The target is a LacI-family transcriptional regulator from Salmonella enterica I, possibly a single domain of it: MDLTPTPLDMLVGFSHEKVGQATGEYLLSKGYRRPGLLWTADRRAAQRKQGLCSVLQRHAIHAVPQVDVPLPASLSLGRSGLSQLFDEGTFDVIVCSSDTLAQGAMMEAESRGCASRMI

The starting binder is a nanobody of 120 residues: QVQLQESGGGSVQAGGSLRLSCVASGSISSIDGMDWYRQAPGKQRELVAGIDNDGTIHYGDFVKGRFTISRDNAKNTVYLQMDSLKPEDTAVYYCAAEKDIGPFDPFLYWGHGTQVTVSS

This is the structural model for those sequences.
Amino acid sequence: MDLTPTPLDMLVGFSHEKVGQATGEYLLSKGYRRPGLLWTADRRAAQRKQGLCSVLQRHAIHAVPQVDVPLPASLSLGRSGLSQLFDEGTFDVIVCSSDTLAQGAMMEAESRGCASRMI
Amino acid sequence: QVQLQESGGGSVQAGGSLRLSCVASGSISSIDGMDWYRQAPGKQRELVAGIDNDGTIHYGDFVKGRFTISRDNAKNTVYLQMDSLKPEDTAVYYCAAEKDIGPFDPFLYWGHGTQVTVSS
């Protein structure tokens, strides 16, 4: 996308915390209130989690259940991670830090017949 | 391609200090931050600290102010100052560099790791 010729360094200064905040705002705008998190253990994902959780806390959603998985992400980690989350509770949405984790989690959710949504 | 070389590991008694260094070389313009991870036997690798290109720092929760990450841009080197070391800090410490390929696709280059052993 073309932008004005003013400082390109501001455009390179992508904020993972702000991405996380936007994700939280989106979840709440859709009426989700019982999220579970399936997360990779890298620094950028941690920043996104911080942003997401800050928004959830402002809306009285605390102590969000989560599973952290090792790098690199894989379909099998997505499957096993979702299984671990479901052992801990019930959810109306599952948020994944990685597209690969989300794909694995969707496979596991389908095998269980779950109605939860993946983001 | 990016190469990472750690140094500064070793053995120390509890309460001691070590400073780890990691030098990055190769296609480093594609890197948007550098990190330290650690892995103890039988445990998953966990983030210790990271610093991005604009200087923003993140620490793992267990650090509790005992470790400090810093960077020397002129040398393409990141440091981890580890103070008040405990036996629980015994692990292989890995340097990592994150490639900027998108916010949802983590791609990290890894160093070979350096052993840190803390005896009581």
């Amino acid at each position: 996308m073309d932008l004005t010729p003013t400082p390109l360094d501001m455009l390179v200064g992508f904020s993972h915390e702000k991405v996380g905040q936007a994700t939280g705002e989106y979840l709440l705008s859709k009426g989700y209130r019982r999220p579970g998190l399936l997360w990779t253990a890298d620094r950028r994902a941690a920043q996104r989690k911080q942003g997401l959780c800050s928004v959830l806390q402002r809306h009285a959603i605390h102590a969000v259940p989560q599973v952290d998985v090792p790098l690199p992400a894989s379909l099998s980690l997505g499957r096993s991670g979702l299984s671990q989350l479901f052992d801990e509770g019930t959810f109306d949405v599952i948020v994944c830090s990685s597209d690969t984790l989300a794909q694995g989690a969707m496979m596991e959710a389908e095998s269980r017949g779950c109605a939860s949504r993946m983001i | 391609q990016v190469q990472l070389q750690e140094s500064g590991g070793g053995s120390v008694q509890a309460g001691g200090s070590l400073r780890l260094s990691c030098v990055a070389s190769g296609s480093i313009s594609s890197i948007d931050g550098m990190d330290w991870y650690r892995q103890a036997p039988g445990k998953q690798r966990e983030l210790v600290a990271g610093i991005d290109n604009d200087g923003t720092i993140h620490y793992g929760d267990f650090v509790k102010g005992r470790f400090t990450i810093s960077r020397d841009n002129a040398k393409n080197t990141v440091y981890l100052q580890m103070d008040s070391l405990k036996p629980e800090d015994t692990a292989v410490y890995y340097c990592a560099a994150e490639k900027d390929i998108g916010p949802f696709d983590p791609f990290l280059y890894w160093g070979h790791g350096t052993q840190v052993t803390v005896s009581s």

The target site combines helical residues (H16, V19, R43, R44, A46, Q47, R48, Q50, D99), strand residues (D68, V69) and loops (A41, D42, P70, L71, S97, S98). Numbering runs sequentially along each chain and follows no antibody scheme. All structures and binding changes here are computational predictions, not observations. Each mutant is built on and compared with the baseline, the best design so far. Mutations always refer to the binder.

## Mutant 1: G33E+F104L+L108V

G33 lies in CDR1, and F104 and L108 in CDR3. The starting binder has no reliable placement on the target, so their contacts are unknown. Swap in G33E+F104L+L108V and the binder is predicted to end up weaker. It too lacks a reliable placement, leaving the loss unexplained.

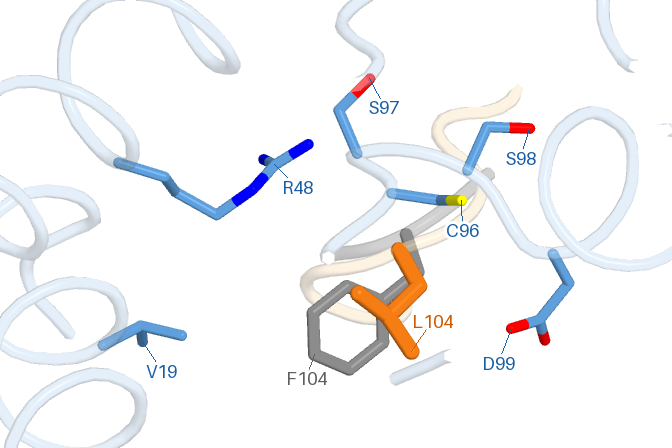
F104L near target V19, R48 and D99, with the old side chain gray, the new one orange and target residues blue. In every panel, a dashed line is a polar contact in that particular model; the text counts only contacts that most of the models share.

## Mutant 2: D35W+K99R

An acid in CDR1 becomes a bulky aromatic, and a CDR3 lysine becomes arginine. Neither has a known partner. The thing to know about D35W+K99R is that it weakens the predicted interaction. The binding mode stays uncertain, and neither mutation can be singled out.

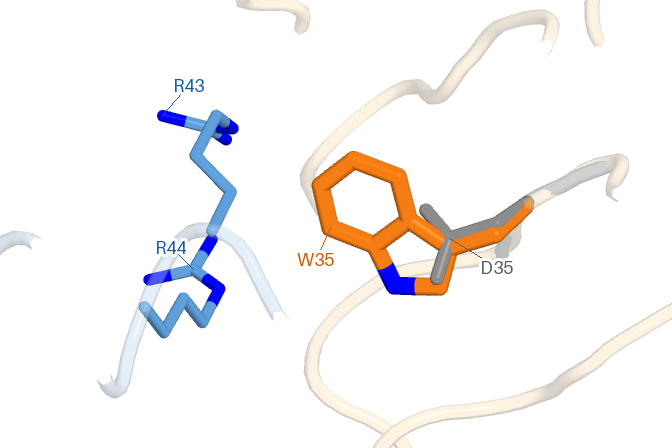
D35W near target R43 and R44, with the old binder laid onto the new pose.

## Mutant 3: P103F

This CDR3 proline, also without known contacts, gives way to an aromatic ring. The P103F variant is predicted to bind about as well as the baseline. The ring alone does not settle the binder on the target, and it is not kept.

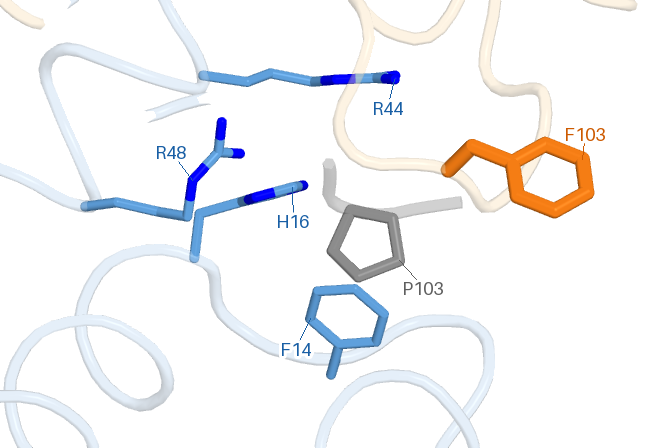
P103F near target F14, H16, R44 and R48.

## Mutant 4: D32E+G33K

Two CDR1 neighbours with undefined contacts change, lengthening an acid and adding a positive charge. With D32E+G33K swapped in, the computed result is a weaker binder. Lysine might be unwelcome near the site's arginines, but there is no dependable structure to support that guess.

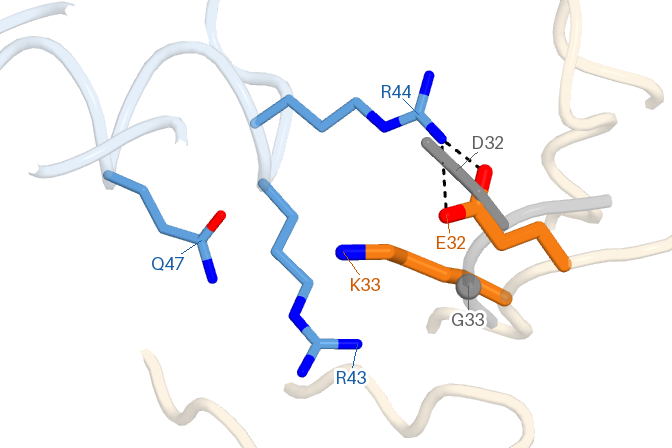
D32E+G33K near target R43, R44 and Q47.

## Mutant 5: D35E+F104V

The CDR1 acid grows longer while the CDR3 aromatic shrinks, both still without assigned partners. D35E+F104V weakens the modelled interaction. The orientation remains unresolved, so contacts offer no explanation.

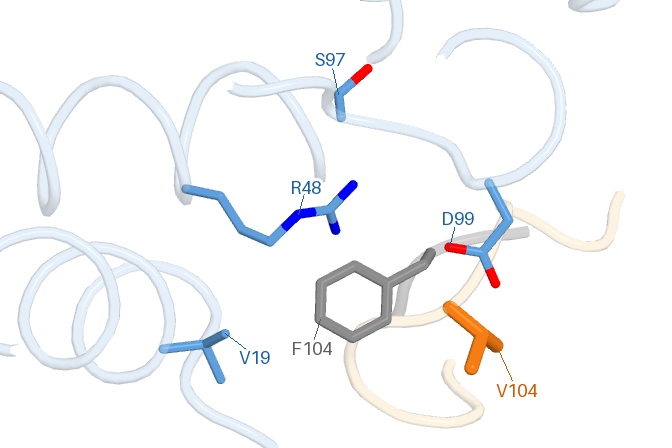
F104V near target V19, R48, S97 and D99.

## Mutant 6: D35K+I51M

The charge at binder position 35 is reversed, and a CDR2 isoleucine becomes the more flexible methionine. Neither has established contacts. This variant is expected to bind less avidly than the baseline, again without a clear placement. Every replacement of D35 has accompanied a loss, though always alongside another mutation.

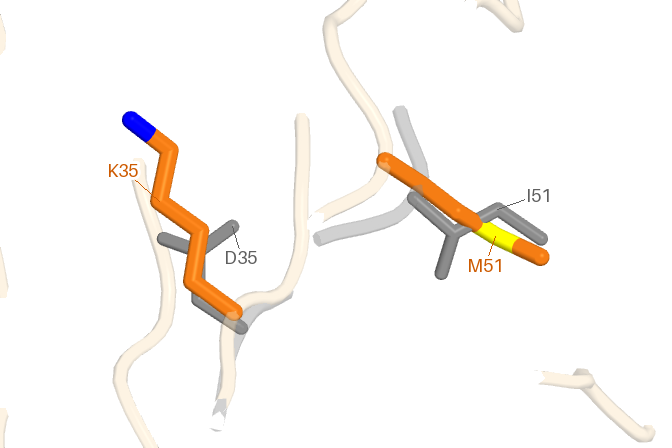
D35K+I51M, with the old binder laid onto the new pose and no target residue close enough to draw.

## Mutant 7: D100E+F104L

Both positions are in CDR3, with partners unknown. Swap in this longer acid and smaller hydrophobe, and the binder is predicted to come out weaker. No trustworthy complex emerges, and the starting sequence remains the baseline.

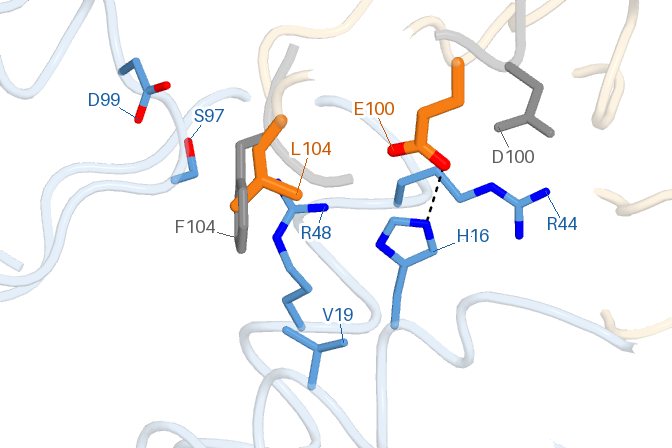
D100E+F104L near target H16, V19, R44, R48 and D99.

## Mutant 8: P103D+F104D

Two nonpolar CDR3 residues with no defined contacts become aspartates. The notable thing about P103D+F104D is that it strengthens the predicted interaction, and it becomes the baseline.

The binder now has a credible placement. Its D104 rests against target S98, despite the like charge of target D99 nearby, while its D103 finds no consistent partner. Extra negative charge may suit an arginine-rich site, but neither new acid forms a salt bridge, so the reason is uncertain.

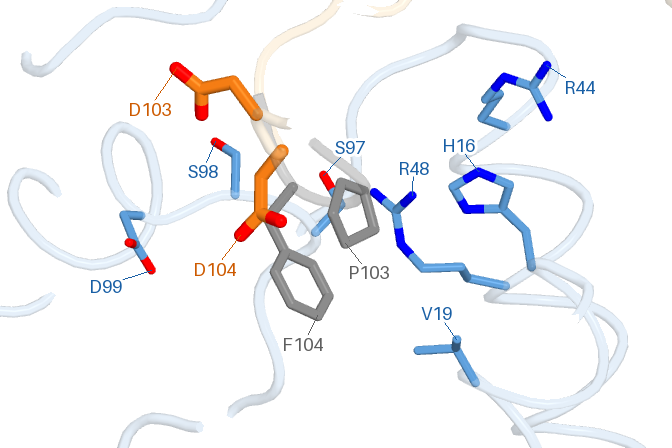
P103D+F104D near target H16, R44, R48, S98 and D99.

## Mutant 9: D100E

Binder D100, in CDR3, only grazes target R44. The D100E variant is expected to bind less avidly than the baseline.

The longer acid does form a salt bridge with R44. However, binder D104 leaves target S98, and binder D105 loses its hydrogen bond to target T100. The new ion pair may come at the price of displacing the rest of the loop.

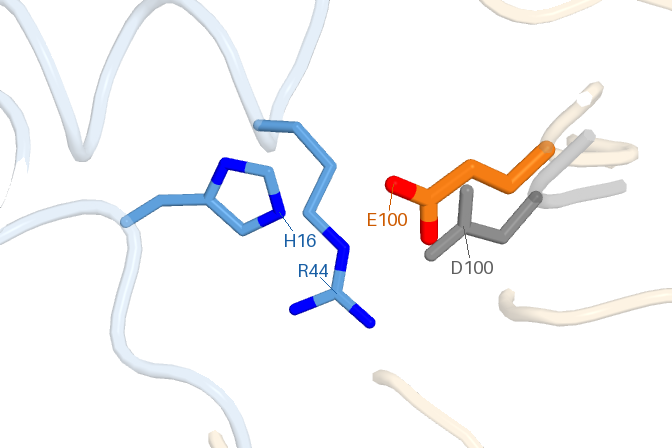
D100E near target H16 and R44.

## Mutant 10: G33E+T56P

Binder G33 brushes target R43, and T56 in CDR2 brushes target Q47. Put in G33E+T56P and the binder is predicted to end up far weaker.

The reliable placement disappears. Glycine may leave room that glutamate cannot, or proline may distort CDR2; the two effects cannot be separated.

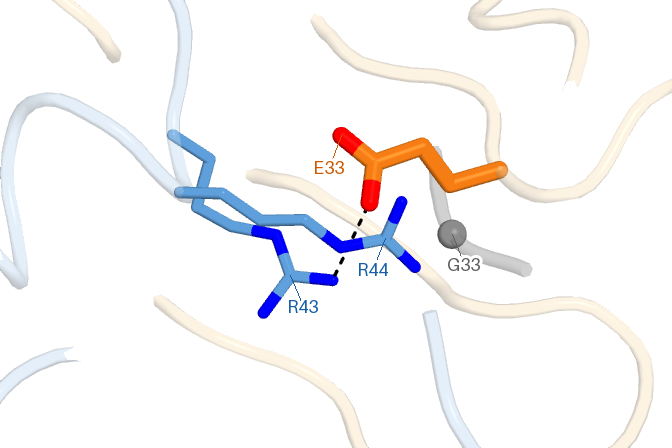
G33E near target R43 and R44.

## Mutant 11: H58F+L108H

Binder H58, in CDR2, lies against target A46 and hydrogen-bonds to Q50. Binder L108, in CDR3, leans on target L71. H58F+L108H strengthens the computed interaction, and both mutations carry forward.

F58 gives up the hydrogen bond but covers target R43, A46 and Q50, while H108 makes only glancing contact with target D42 and L71. Binder E98 trades its packing and backbone hydrogen bond with target R43 for a salt bridge to R44, and binder D32 loses its bridge to R43. The phenyl ring plausibly suits the helix's nonpolar atoms, though its contribution is not isolated.

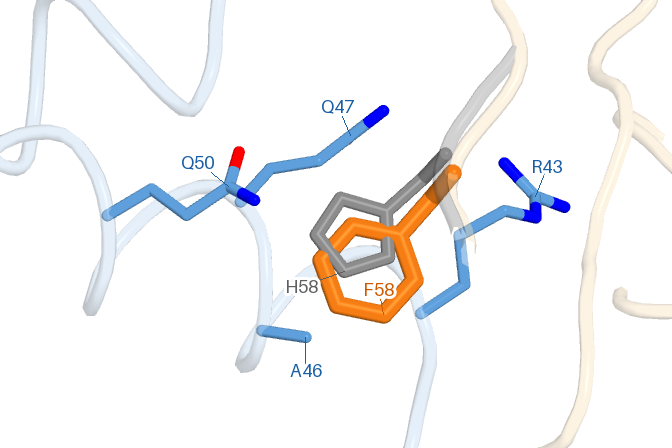
H58F near target R43, A46, Q47 and Q50.

## Mutant 12: D100V+D103F+P106S

In this baseline's CDR3, D100 and D103 have no lasting contacts, and P106 sits against target D42. The triple variant is predicted to bind more avidly and becomes the baseline.

V100 nestles against target R44, which S106 just reaches. F103 touches target D2, F14, H16, V19 and R48, and its backbone hydrogen-bonds to R44. Binder F58 adds target Q47, while binder D105 loses hydrogen bonds to target S98 and T100, and binder Q44 leaves target P70. Replacing idle charges with nonpolar contact probably helps. Phenylalanine at 103 made no difference in mutant 3, so any benefit seems to depend on its surroundings.

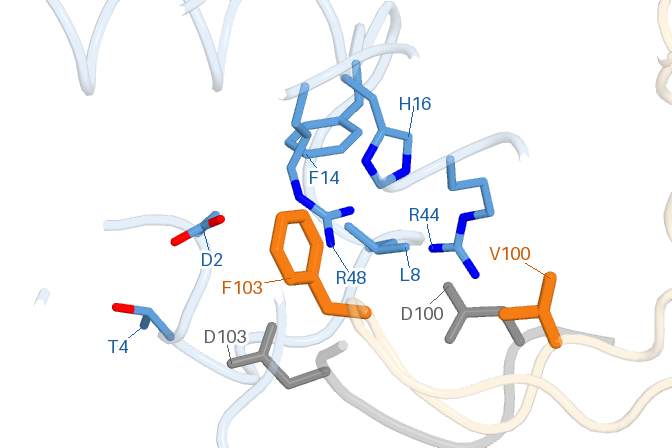
D100V+D103F near target D2, F14, H16, R44 and R48.

## Mutant 13: D104N+S106K

Binder D104 touches target S98 and hydrogen-bonds to the backbone of target D99, close to that residue's negative charge. Binder S106 skims target R44. Swap in D104N+S106K and the model predicts a far weaker binder.

N104 keeps S98 and hydrogen-bonds to D99. K106 forms a salt bridge with target D42 but approaches the positive R48, and binder D52 gains a bridge to target R44. Meanwhile binder F103 loses target F14 and H16, and binder Y37 loses its bond to the backbone of target A41. Added positive charge may unsettle the loop among the arginines, outweighing the new ion pairs.

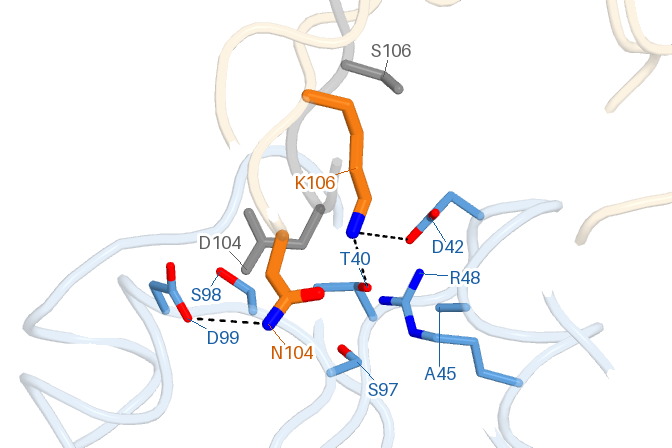
D104N+S106K near target D42, R48, S98 and D99.

## Mutant 14: F58T+F103M

Binder F58 covers target R43, A46 and Q47, while binder F103 fills the patch around target H16, V19 and R48. The thing to know about F58T+F103M is that it leaves the predicted interaction about unchanged. The baseline stands.

M103 holds no stable contact, and binder Y37 again loses target A41. But T58 keeps target R43 and hydrogen-bonds to Q47, and binder D52 gains a salt bridge to R43 and a hydrogen bond to Q47. Polar gains in CDR2 may offset the lost aromatic packing.

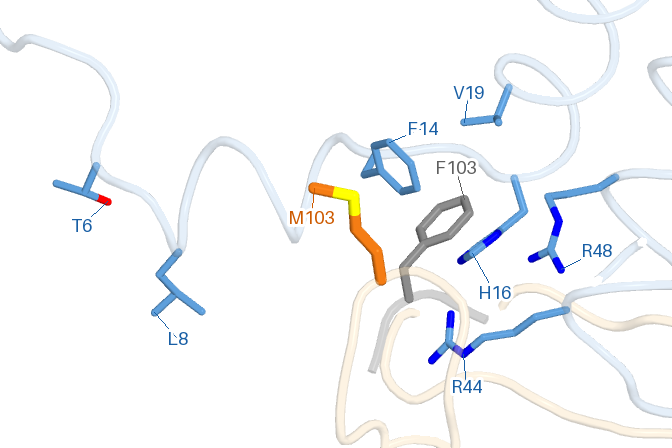
F103M near target F14, H16, V19, R44 and R48.

## Mutant 15: M34D+D104Y

Binder M34, in CDR1, lightly touches target R43, and binder D104 engages target S98 and D99. This variant is expected to bind about as well as the baseline and is not adopted.

D34 remains marginal. Y104 lies against target R48, while binder F103 loses R48 and F14, and binder Y37 loses its bond to target A41. One ring apparently takes over contact from another, and an acid at 104 seems dispensable here.

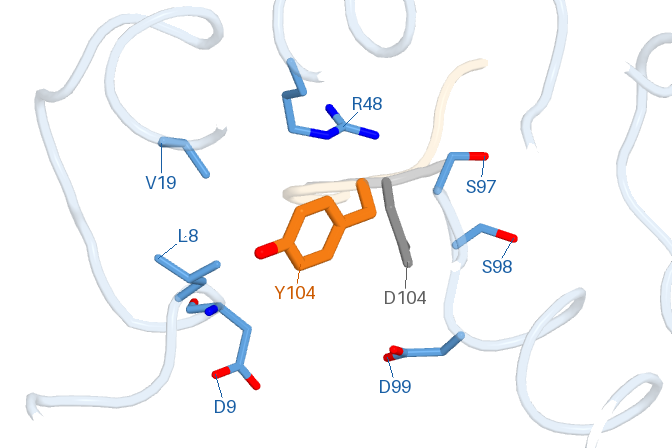
D104Y near target V19, R48, S98 and D99.

## Mutant 16: T56V

Binder T56, in CDR2, makes only slight contact with target Q47. Swap in T56V, a methyl for a hydroxyl, and the binder is predicted to end up stronger. It becomes the baseline.

Valine touches Q47 just as lightly, and the backbone of binder D105 gains a hydrogen bond to target R44. The gain belongs to this mutation, but its local contacts do not explain it.

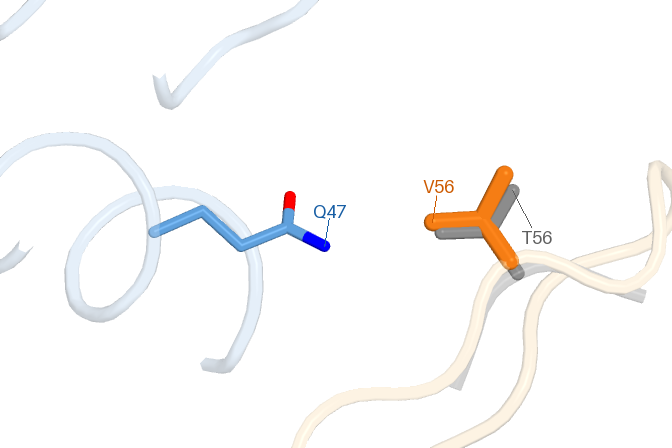
T56V near target Q47.

## Mutant 17: G50S+F103Y

Binder G50, in CDR2, grazes target R43. Binder F103 rests on target H16, V19 and R48, with its backbone bonded to R44. G50S+F103Y, which adds a hydroxyl at each position, weakens the predicted interaction.

Y103 keeps only the backbone bond. S50 presses against R43 and binder Y37 gains packing with target A41, but binder D35 loses its salt bridge to R43 and binder F58 loses that arginine too. Serine may crowd out better partners, and tyrosine may fit the nonpolar patch poorly.

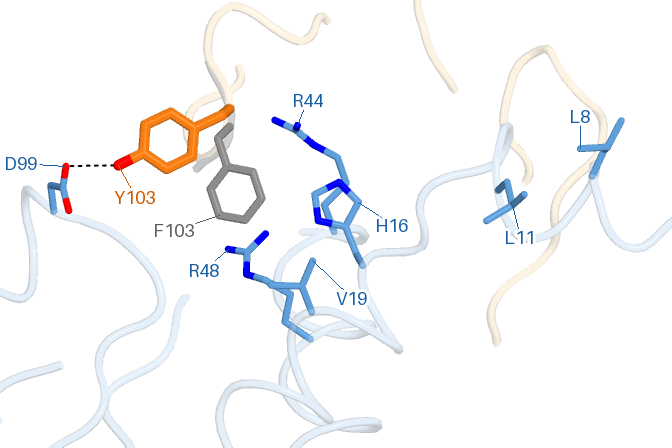
F103Y near target H16, V19, R44 and R48.

## What the target wants

The best design is mutant 16, which carries T56V+H58F+D100V+P103F+F104D+P106S+L108H. It has a confidently modelled interface and is predicted to bind far better than the start: QVQLQESGGGSVQAGGSLRLSCVASGSISSIDGMDWYRQAPGKQRELVAGIDNDGVIFYGDFVKGRFTISRDNAKNTVYLQMDSLKPEDTAVYYCAAEKVIGFDDSFHYWGHGTQVTVSS

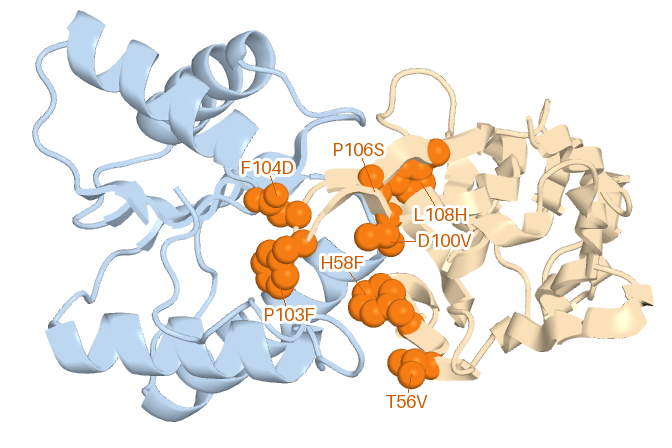
The final complex, with the target pale blue, the binder pale orange and side chains that differ from the start as orange spheres.

The predictions favor surrounding target R43 and R44 with both acids and nonpolar groups. Binder D35 pairs with R43, and binder E98 with both arginines. Binder L47 and F58 cover R43, with F58 extending over target A46 and Q47. Binder V100 lies against R44, which also hydrogen-bonds to the backbone of binder residues 102, 103 and 105.

Around this core, the predictions favor phenylalanine at binder 103 for target H16, V19 and R48, although losing the rings at 58 and 103 together is tolerated when polar contacts appear instead. Binder D104 serves target S98 and the D99 backbone, with tyrosine a possible alternative, and valine beats threonine at binder 56. Binder Y37, H108 and W110 gather around target L71, while binder Y37 and Q44 bond to the target backbone at A41 and D68.

Glutamate at binder 100 is disfavored. On the less direct evidence of combined mutations, so are replacing D35, enlarging G33 or G50, proline at 56, tyrosine at 103 and D104N paired with S106K. Above all, the predictions argue against adding a salt bridge at the expense of the contacts already holding CDR3 in place.